# Mutating a nanobody against a nematode phosphatase

The target was a protein-tyrosine-phosphatase from the Meloidogyne incognita group.

Target sequence, possibly a single domain: MSLEESKLHQLGITHCVDATNIPNTKRFQGIDYLYVPIDDSLNVDVTKYFQGVADFVRGAKQKGGKTVIYCAAGISRAATLTIMTLVINEGLTLREAYYTVVSARPIIAPNLAFWRQMIAWENEKNGKTTVHLLKGMRNFDIMV

Starting nanobody, numbered sequentially along the chain: EVQLVESGGGLVQAGGSLRLSCVASGISFIRYAAAWYRQPPGNERDWVATIVRLSKFYADSVKGRFTVSRDNAKNTLYLQMNSLEPEDTATYYCWDVFRNIWGQGTLVTVSS

The two are predicted to dock like this:
């Protein structure tokens, strides 16, 4: 959660996507930042950030860099942005991207509004959906 | 009954290679994500690699040395491990991510 300059350097991180929505955080020299000022709430429009975050990550990779995407807990906002970055940059379906991220970090749990927005994005861009939310179930126990 | 069985572990010198296999019975790996994890002695399980359809993903510590693959006809997931280091010593597990089913593990020991 708290990122120190020495740890970022050790990991080879050159770019950060900061989705904490915490003002006045320390910025380390030599690291490029993209701020995504969203809360982990049901009334937040996250869709408008998907392409910009994906482009930022792709640009970093093209320069030989590495990007970390983070929020406070790393389970909803950062997970959502990471999933959609894989969809956009790697051409994965939403289902494939979700399974990729959860396979590496099993604790991720995008909130219901973020799930609805990711599903809507996939439907709008591809004319199909690969993840469905089941009635009467908790948001995090989706059938894919 | 659904089971995952890993094999191919053993003792190997640093710099050597091993190929791990994970055979599924009662299910098919073909449709969804399958992953390799490892648990070094006295430590927690760490993610190693994931295969989703044709896409492959790796932990930074193994990129360029390990390759995940699968053979749909044999219902088998593979992990090819090259340029092994003592730090790769661990019990390796396969995981059917969709069904949340783990294998029993296969021990890999890399001696210096």

All structures and binding effects here were predicted, so experiments might show something different.

## Val97 to Leu and Phe98 to Trp

Relative to the starting nanobody, our first template, Val97 to Leu with Phe98 to Trp greatly weakened the predicted association. Both original CDR3 residues had rested on target Tyr99. The candidate found no reliable pose, perhaps because the larger side chains crowded that surface.

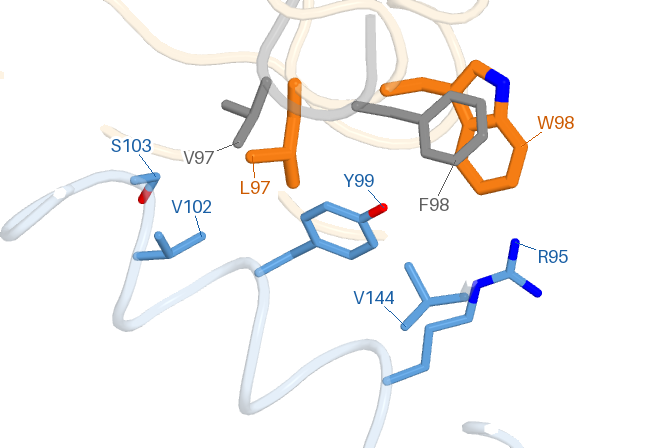
Val97 to Leu and Phe98 to Trp overlaid on the template's pose, with old side chains gray, new ones orange, and target Tyr99, Ser103 and Val144 blue. Each close-up shows one of several predicted models, with close polar atoms joined by dashes; a bond that most other predictions lack is treated as absent in the text.

## Val52 to Ser and Trp95 to Met

The candidate carrying Val52 to Ser and Trp95 to Met was expected to bind far less tightly than the template. The valine had touched target Glu96 and Thr100, the tryptophan target Ser103 and Pro106. Lost nonpolar packing may explain why no dependable complex emerged.

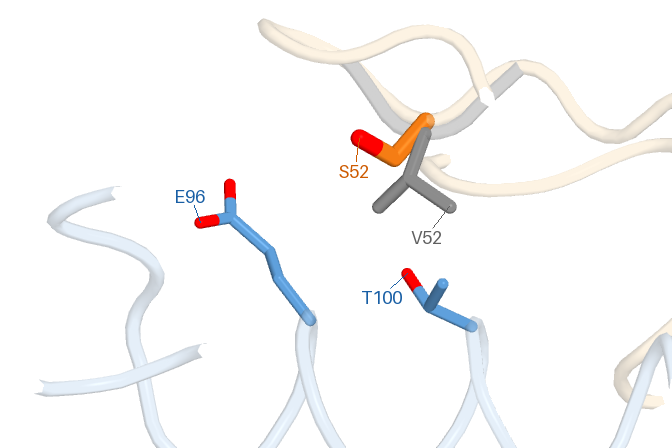
Val52 to Ser overlaid on the template's pose, beside target Glu96 and Thr100.

## Tyr32 to Trp and Arg53 to Lys

Tyr32 to Trp with Arg53 to Lys was computed to be unfavorable for binding. The tyrosine had hydrogen-bonded to target Arg95, and the arginine had formed a salt bridge with target Glu96. An aromatic ring and a positive charge remained, but their placement was uncertain.

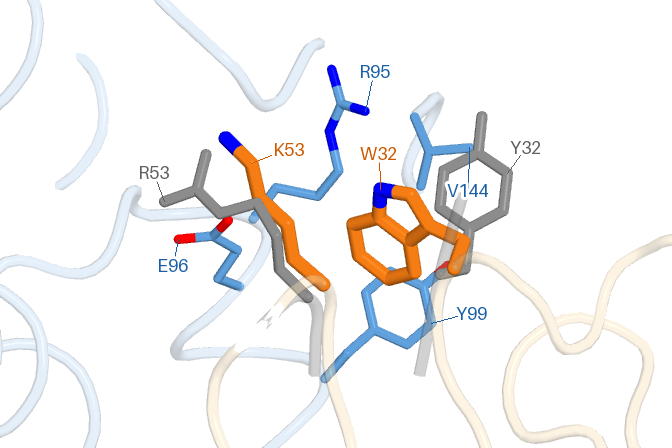
Tyr32 to Trp and Arg53 to Lys, near target Arg95, Glu96 and Tyr99.

## Val52 to Tyr and Arg53 to Lys

With Val52 to Tyr and Arg53 to Lys applied, predicted binding was sharply reduced. The pose was unresolved, but a bulky ring may not have fitted where valine met target Glu96 and Thr100, and lysine may have reached that glutamate less well.

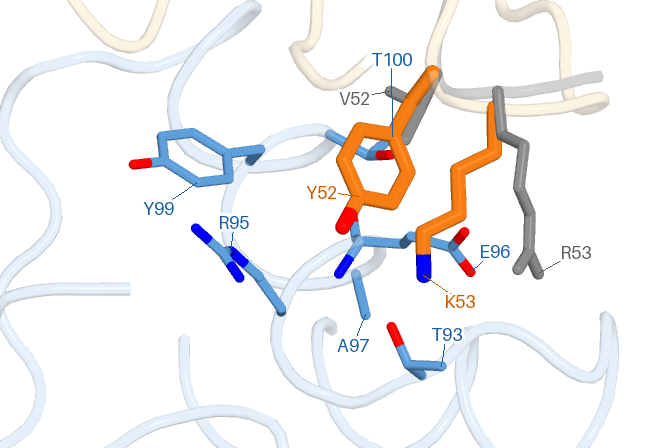
Val52 to Tyr and Arg53 to Lys overlaid on the template's pose, near target Glu96 and Thr100.

## Ala33 to Leu and Arg53 to Leu

Ala33 to Leu with Arg53 to Leu was predicted to be highly detrimental, and gave no trustworthy pose. Leucine could not keep the salt bridge to target Glu96, and it added bulk where alanine had met target Tyr99. Either change could have been responsible.

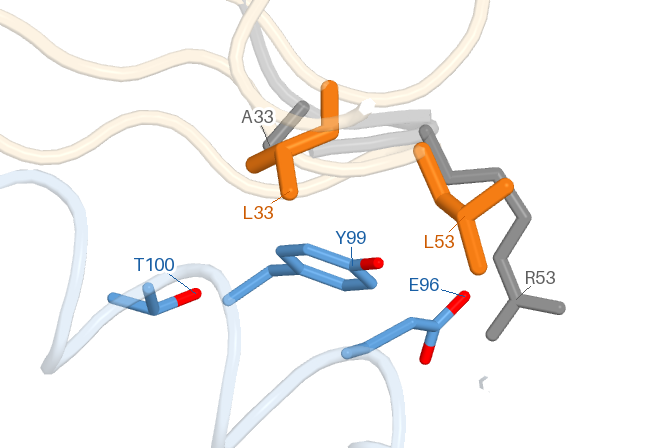
Ala33 to Leu and Arg53 to Leu overlaid on the template's pose, near target Glu96 and Tyr99.

## Ala35 to Leu

Had Ala35 to Leu been adopted, the target would have been held much more weakly, according to the prediction. This CDR1 alanine had only grazed target Ser103. The candidate could not be placed reliably, suggesting little room for leucine.

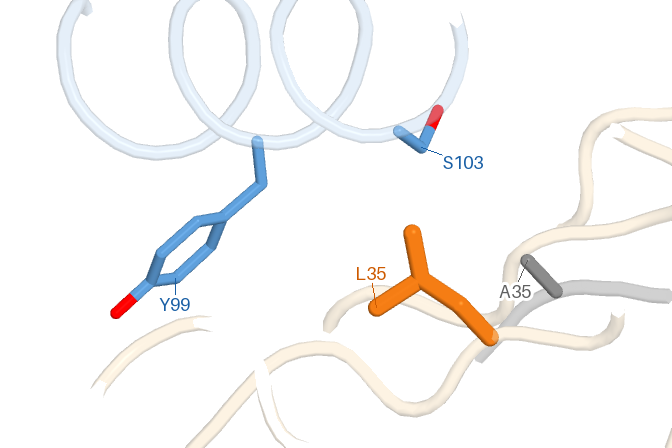
Ala35 to Leu, with target Tyr99 and Ser103.

## Phe98 to Glu

Relative to the template, still the starting nanobody, Phe98 to Glu strengthened the modelled association. Phenylalanine had lain against target Tyr99 and Val144. Glutamate gave up the valine contact, kept the tyrosine, and formed a salt bridge with target Arg95. Pairing opposite charges apparently outweighed the lost nonpolar contact, and this candidate became the template.

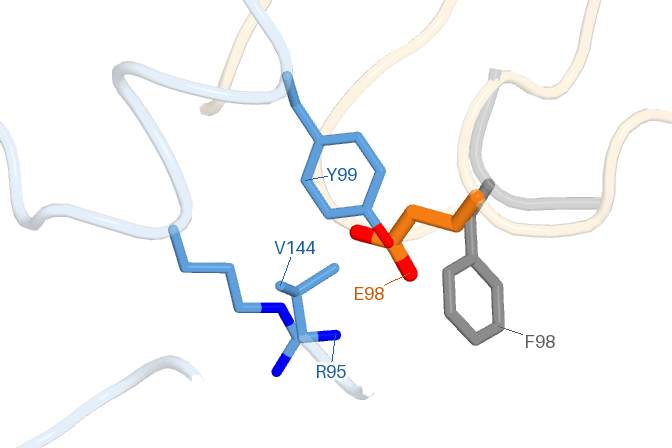
Phe98 to Glu, with target Arg95, Tyr99 and Val144.

## Ser55 to Trp and Trp95 to His

The candidate with Ser55 to Trp and Trp95 to His was expected to bind far less tightly than the new template. The serine had merely brushed target Leu92, while the original tryptophan had covered target Ser103 and Pro106. Again a smaller residue at binder position 95 accompanied an uncertain pose, though neither test isolated it.

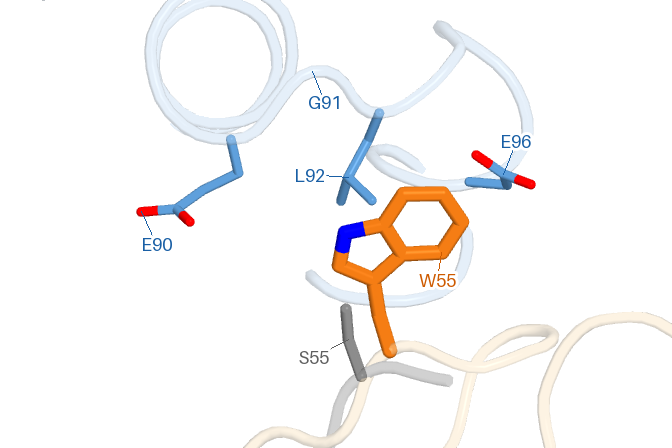
Ser55 to Trp, near target Glu90, Gly91 and Leu92.

## Phe57 to Tyr and Val97 to Ile

Phe57 to Tyr with Val97 to Ile was unfavorable for predicted binding. The aromatic ring still met target Thr100, and isoleucine, like valine, met target Tyr99 and Ser103. The contacts did not explain the decline.

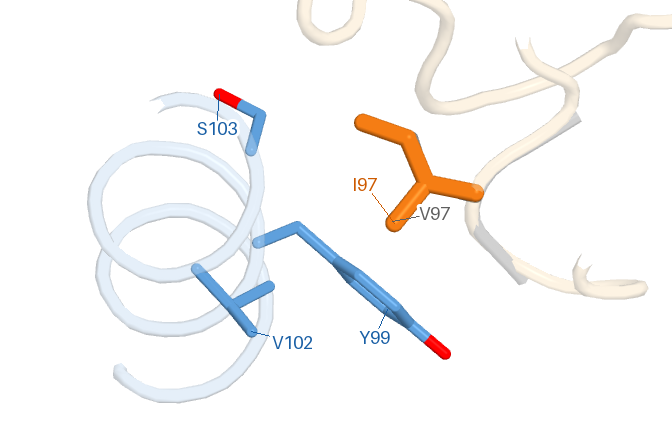
Val97 to Ile, with target Tyr99, Val102 and Ser103.

## Tyr32 to Asn and Ser55 to Lys

With Tyr32 to Asn and Ser55 to Lys applied, computed binding was greatly enhanced. Where tyrosine had leaned on target Arg95, asparagine lay against target Glu96 and Tyr99. Lysine, longer than serine and positively charged, reached target Glu90 and formed a salt bridge.

Elsewhere, binder Val52 and Phe57 gained contact with target Leu92 and Leu86, respectively, and binder Arg53 hydrogen-bonded to the backbone of target Gly91. CDR2 seemed better seated, although neither mutation could take sole credit. Both entered the template.

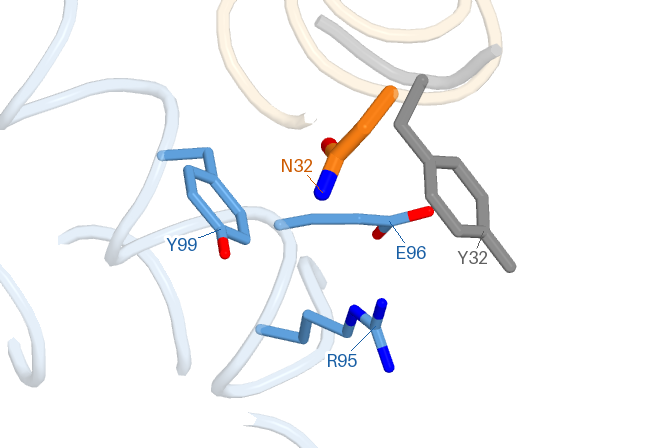
Tyr32 to Asn, with target Arg95, Glu96 and Tyr99.

## Leu54 to Glu and Lys55 to Arg

Leu54 to Glu with Lys55 to Arg was predicted to be very detrimental relative to that template. Binder position 54 had no stable partner before or after. Arginine kept the salt bridge to target Glu90, hydrogen-bonded to its backbone and touched target Leu92.

However, binder Val52, Arg53 and Val97 lost their respective contacts with target Leu92, Gly91 and Tyr99. Local gains apparently came with a poorer overall fit, and a new negative charge may not have suited this acidic region.

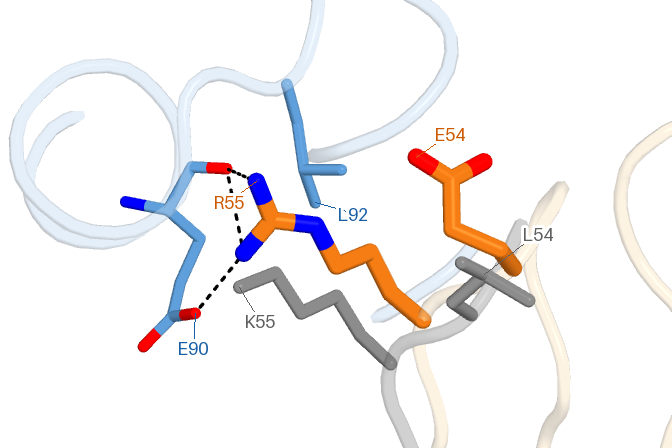
Leu54 to Glu and Lys55 to Arg, with target Glu90 and Leu92.

## Asn32 to Glu and Thr50 to Ile

Had Asn32 to Glu and Thr50 to Ile been adopted, the predicted hold on the target would have been far weaker. No convincing pose emerged. Glutamate may have been repelled by target Glu96, which asparagine had touched, while isoleucine lacked the hydroxyl for threonine's hydrogen bond to target Ser103.

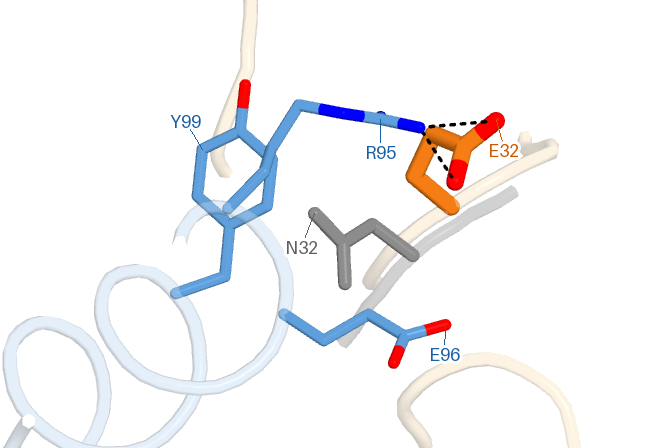
Asn32 to Glu, with target Arg95, Glu96 and Tyr99.

## Ala33 to Val and Val52 to Asn

Relative to the template, Ala33 to Val with Val52 to Asn strengthened the predicted association. Valine kept alanine's contact with target Tyr99 and offered the ring more nonpolar surface. Asparagine stayed against target Leu92 but exchanged contact with target Glu96 for a hydrogen bond to target Thr100. Binder Leu54 also settled against target Leu92. Both mutations were carried forward.

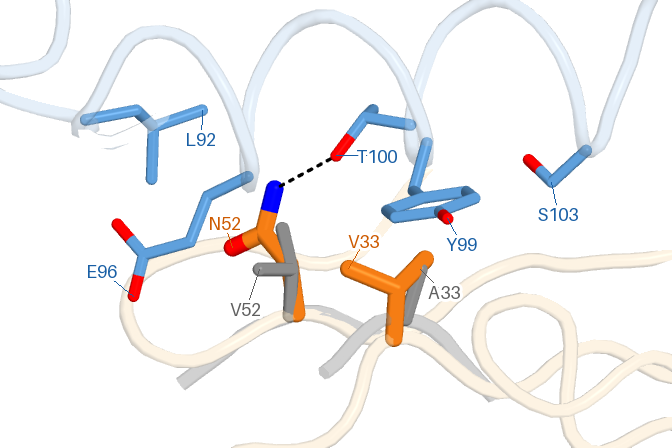
Ala33 to Val and Val52 to Asn, with target Leu92, Tyr99 and Thr100.

## Thr50 to Val and Glu98 to Asp

The candidate with Thr50 to Val and Glu98 to Asp was expected to bind much less tightly than the template, and its pose was doubtful. Valine kept threonine's shape but could not hydrogen-bond to target Ser103. Aspartate kept the charge but may have been too short to reach target Arg95.

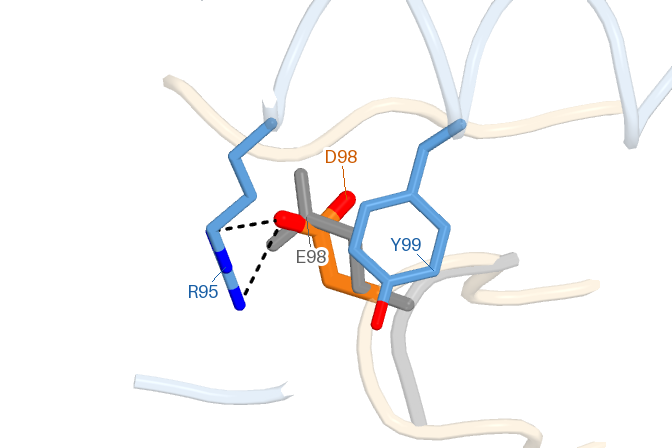
Glu98 to Asp, with target Arg95 and Tyr99.

## Asn52 to Val

Asn52 to Val was roughly neutral for modelled binding, and the template kept asparagine. Valine regained contact with target Glu96 but lost the hydrogen bond to target Thr100, and binder Leu54 left target Leu92. Since this reversal changed so little, the earlier gain probably came from Ala33 to Val.

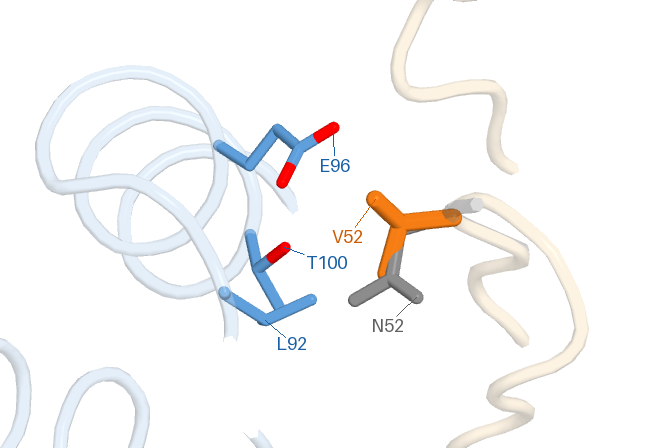
Asn52 to Val, with target Leu92, Glu96 and Thr100.

## Val33 to Gly

With Val33 to Gly applied, predicted binding was reduced. Having no side chain, glycine lost the contact with target Tyr99. Binder Asn32 picked up contact with that ring, but apparently could not compensate.

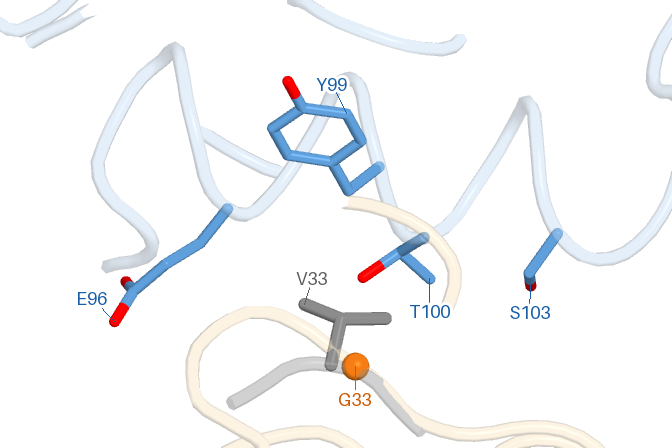
Val33 to Gly, with target Glu96, Tyr99 and Thr100.

## The resulting design and the target's preferences

The best design combined Tyr32 to Asn, Ala33 to Val, Val52 to Asn, Ser55 to Lys and Phe98 to Glu, and was predicted to bind far better than the starting nanobody.

Final sequence: EVQLVESGGGLVQAGGSLRLSCVASGISFIRNVAAWYRQPPGNERDWVATINRLKKFYADSVKGRFTVSRDNAKNTLYLQMNSLEPEDTATYYCWDVERNIWGQGTLVTVSS

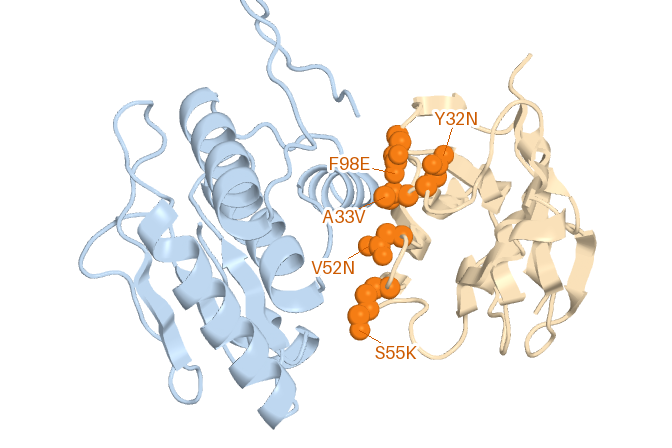
The final complex, with the target pale blue, the binder pale orange, and side chains that differ from the start as orange spheres.

The predictions favored opposite charges on long side chains: binder Glu98 against target Arg95, Arg53 against target Glu96, and Lys55 against target Glu90. Framework Asp60 also paired with target Lys66, although binder Lys63 left a like charge nearby.

They also favored compact nonpolar residues, binder Val33 and Val97, against target Tyr99. Further along that helix, binder Tyr37 and Thr50 hydrogen-bonded to target Ser103, the former to its backbone. Aromatic rings supplied further packing, with binder Trp47 on target Ala104, Trp95 on target Ser103 and Pro106, and Phe57 on target Leu86 and Thr100. Binder position 52 accepted either valine or asparagine beside target Leu92.

The clearest things to avoid in the binder were leucine at 35 and glycine at 33. Less certainly, because the mutations came in pairs, the predictions argued against removing the hydroxyl at 50, replacing Arg53, shrinking Trp95 or Glu98, enlarging Val97, or placing acidic residues at 32 or 54.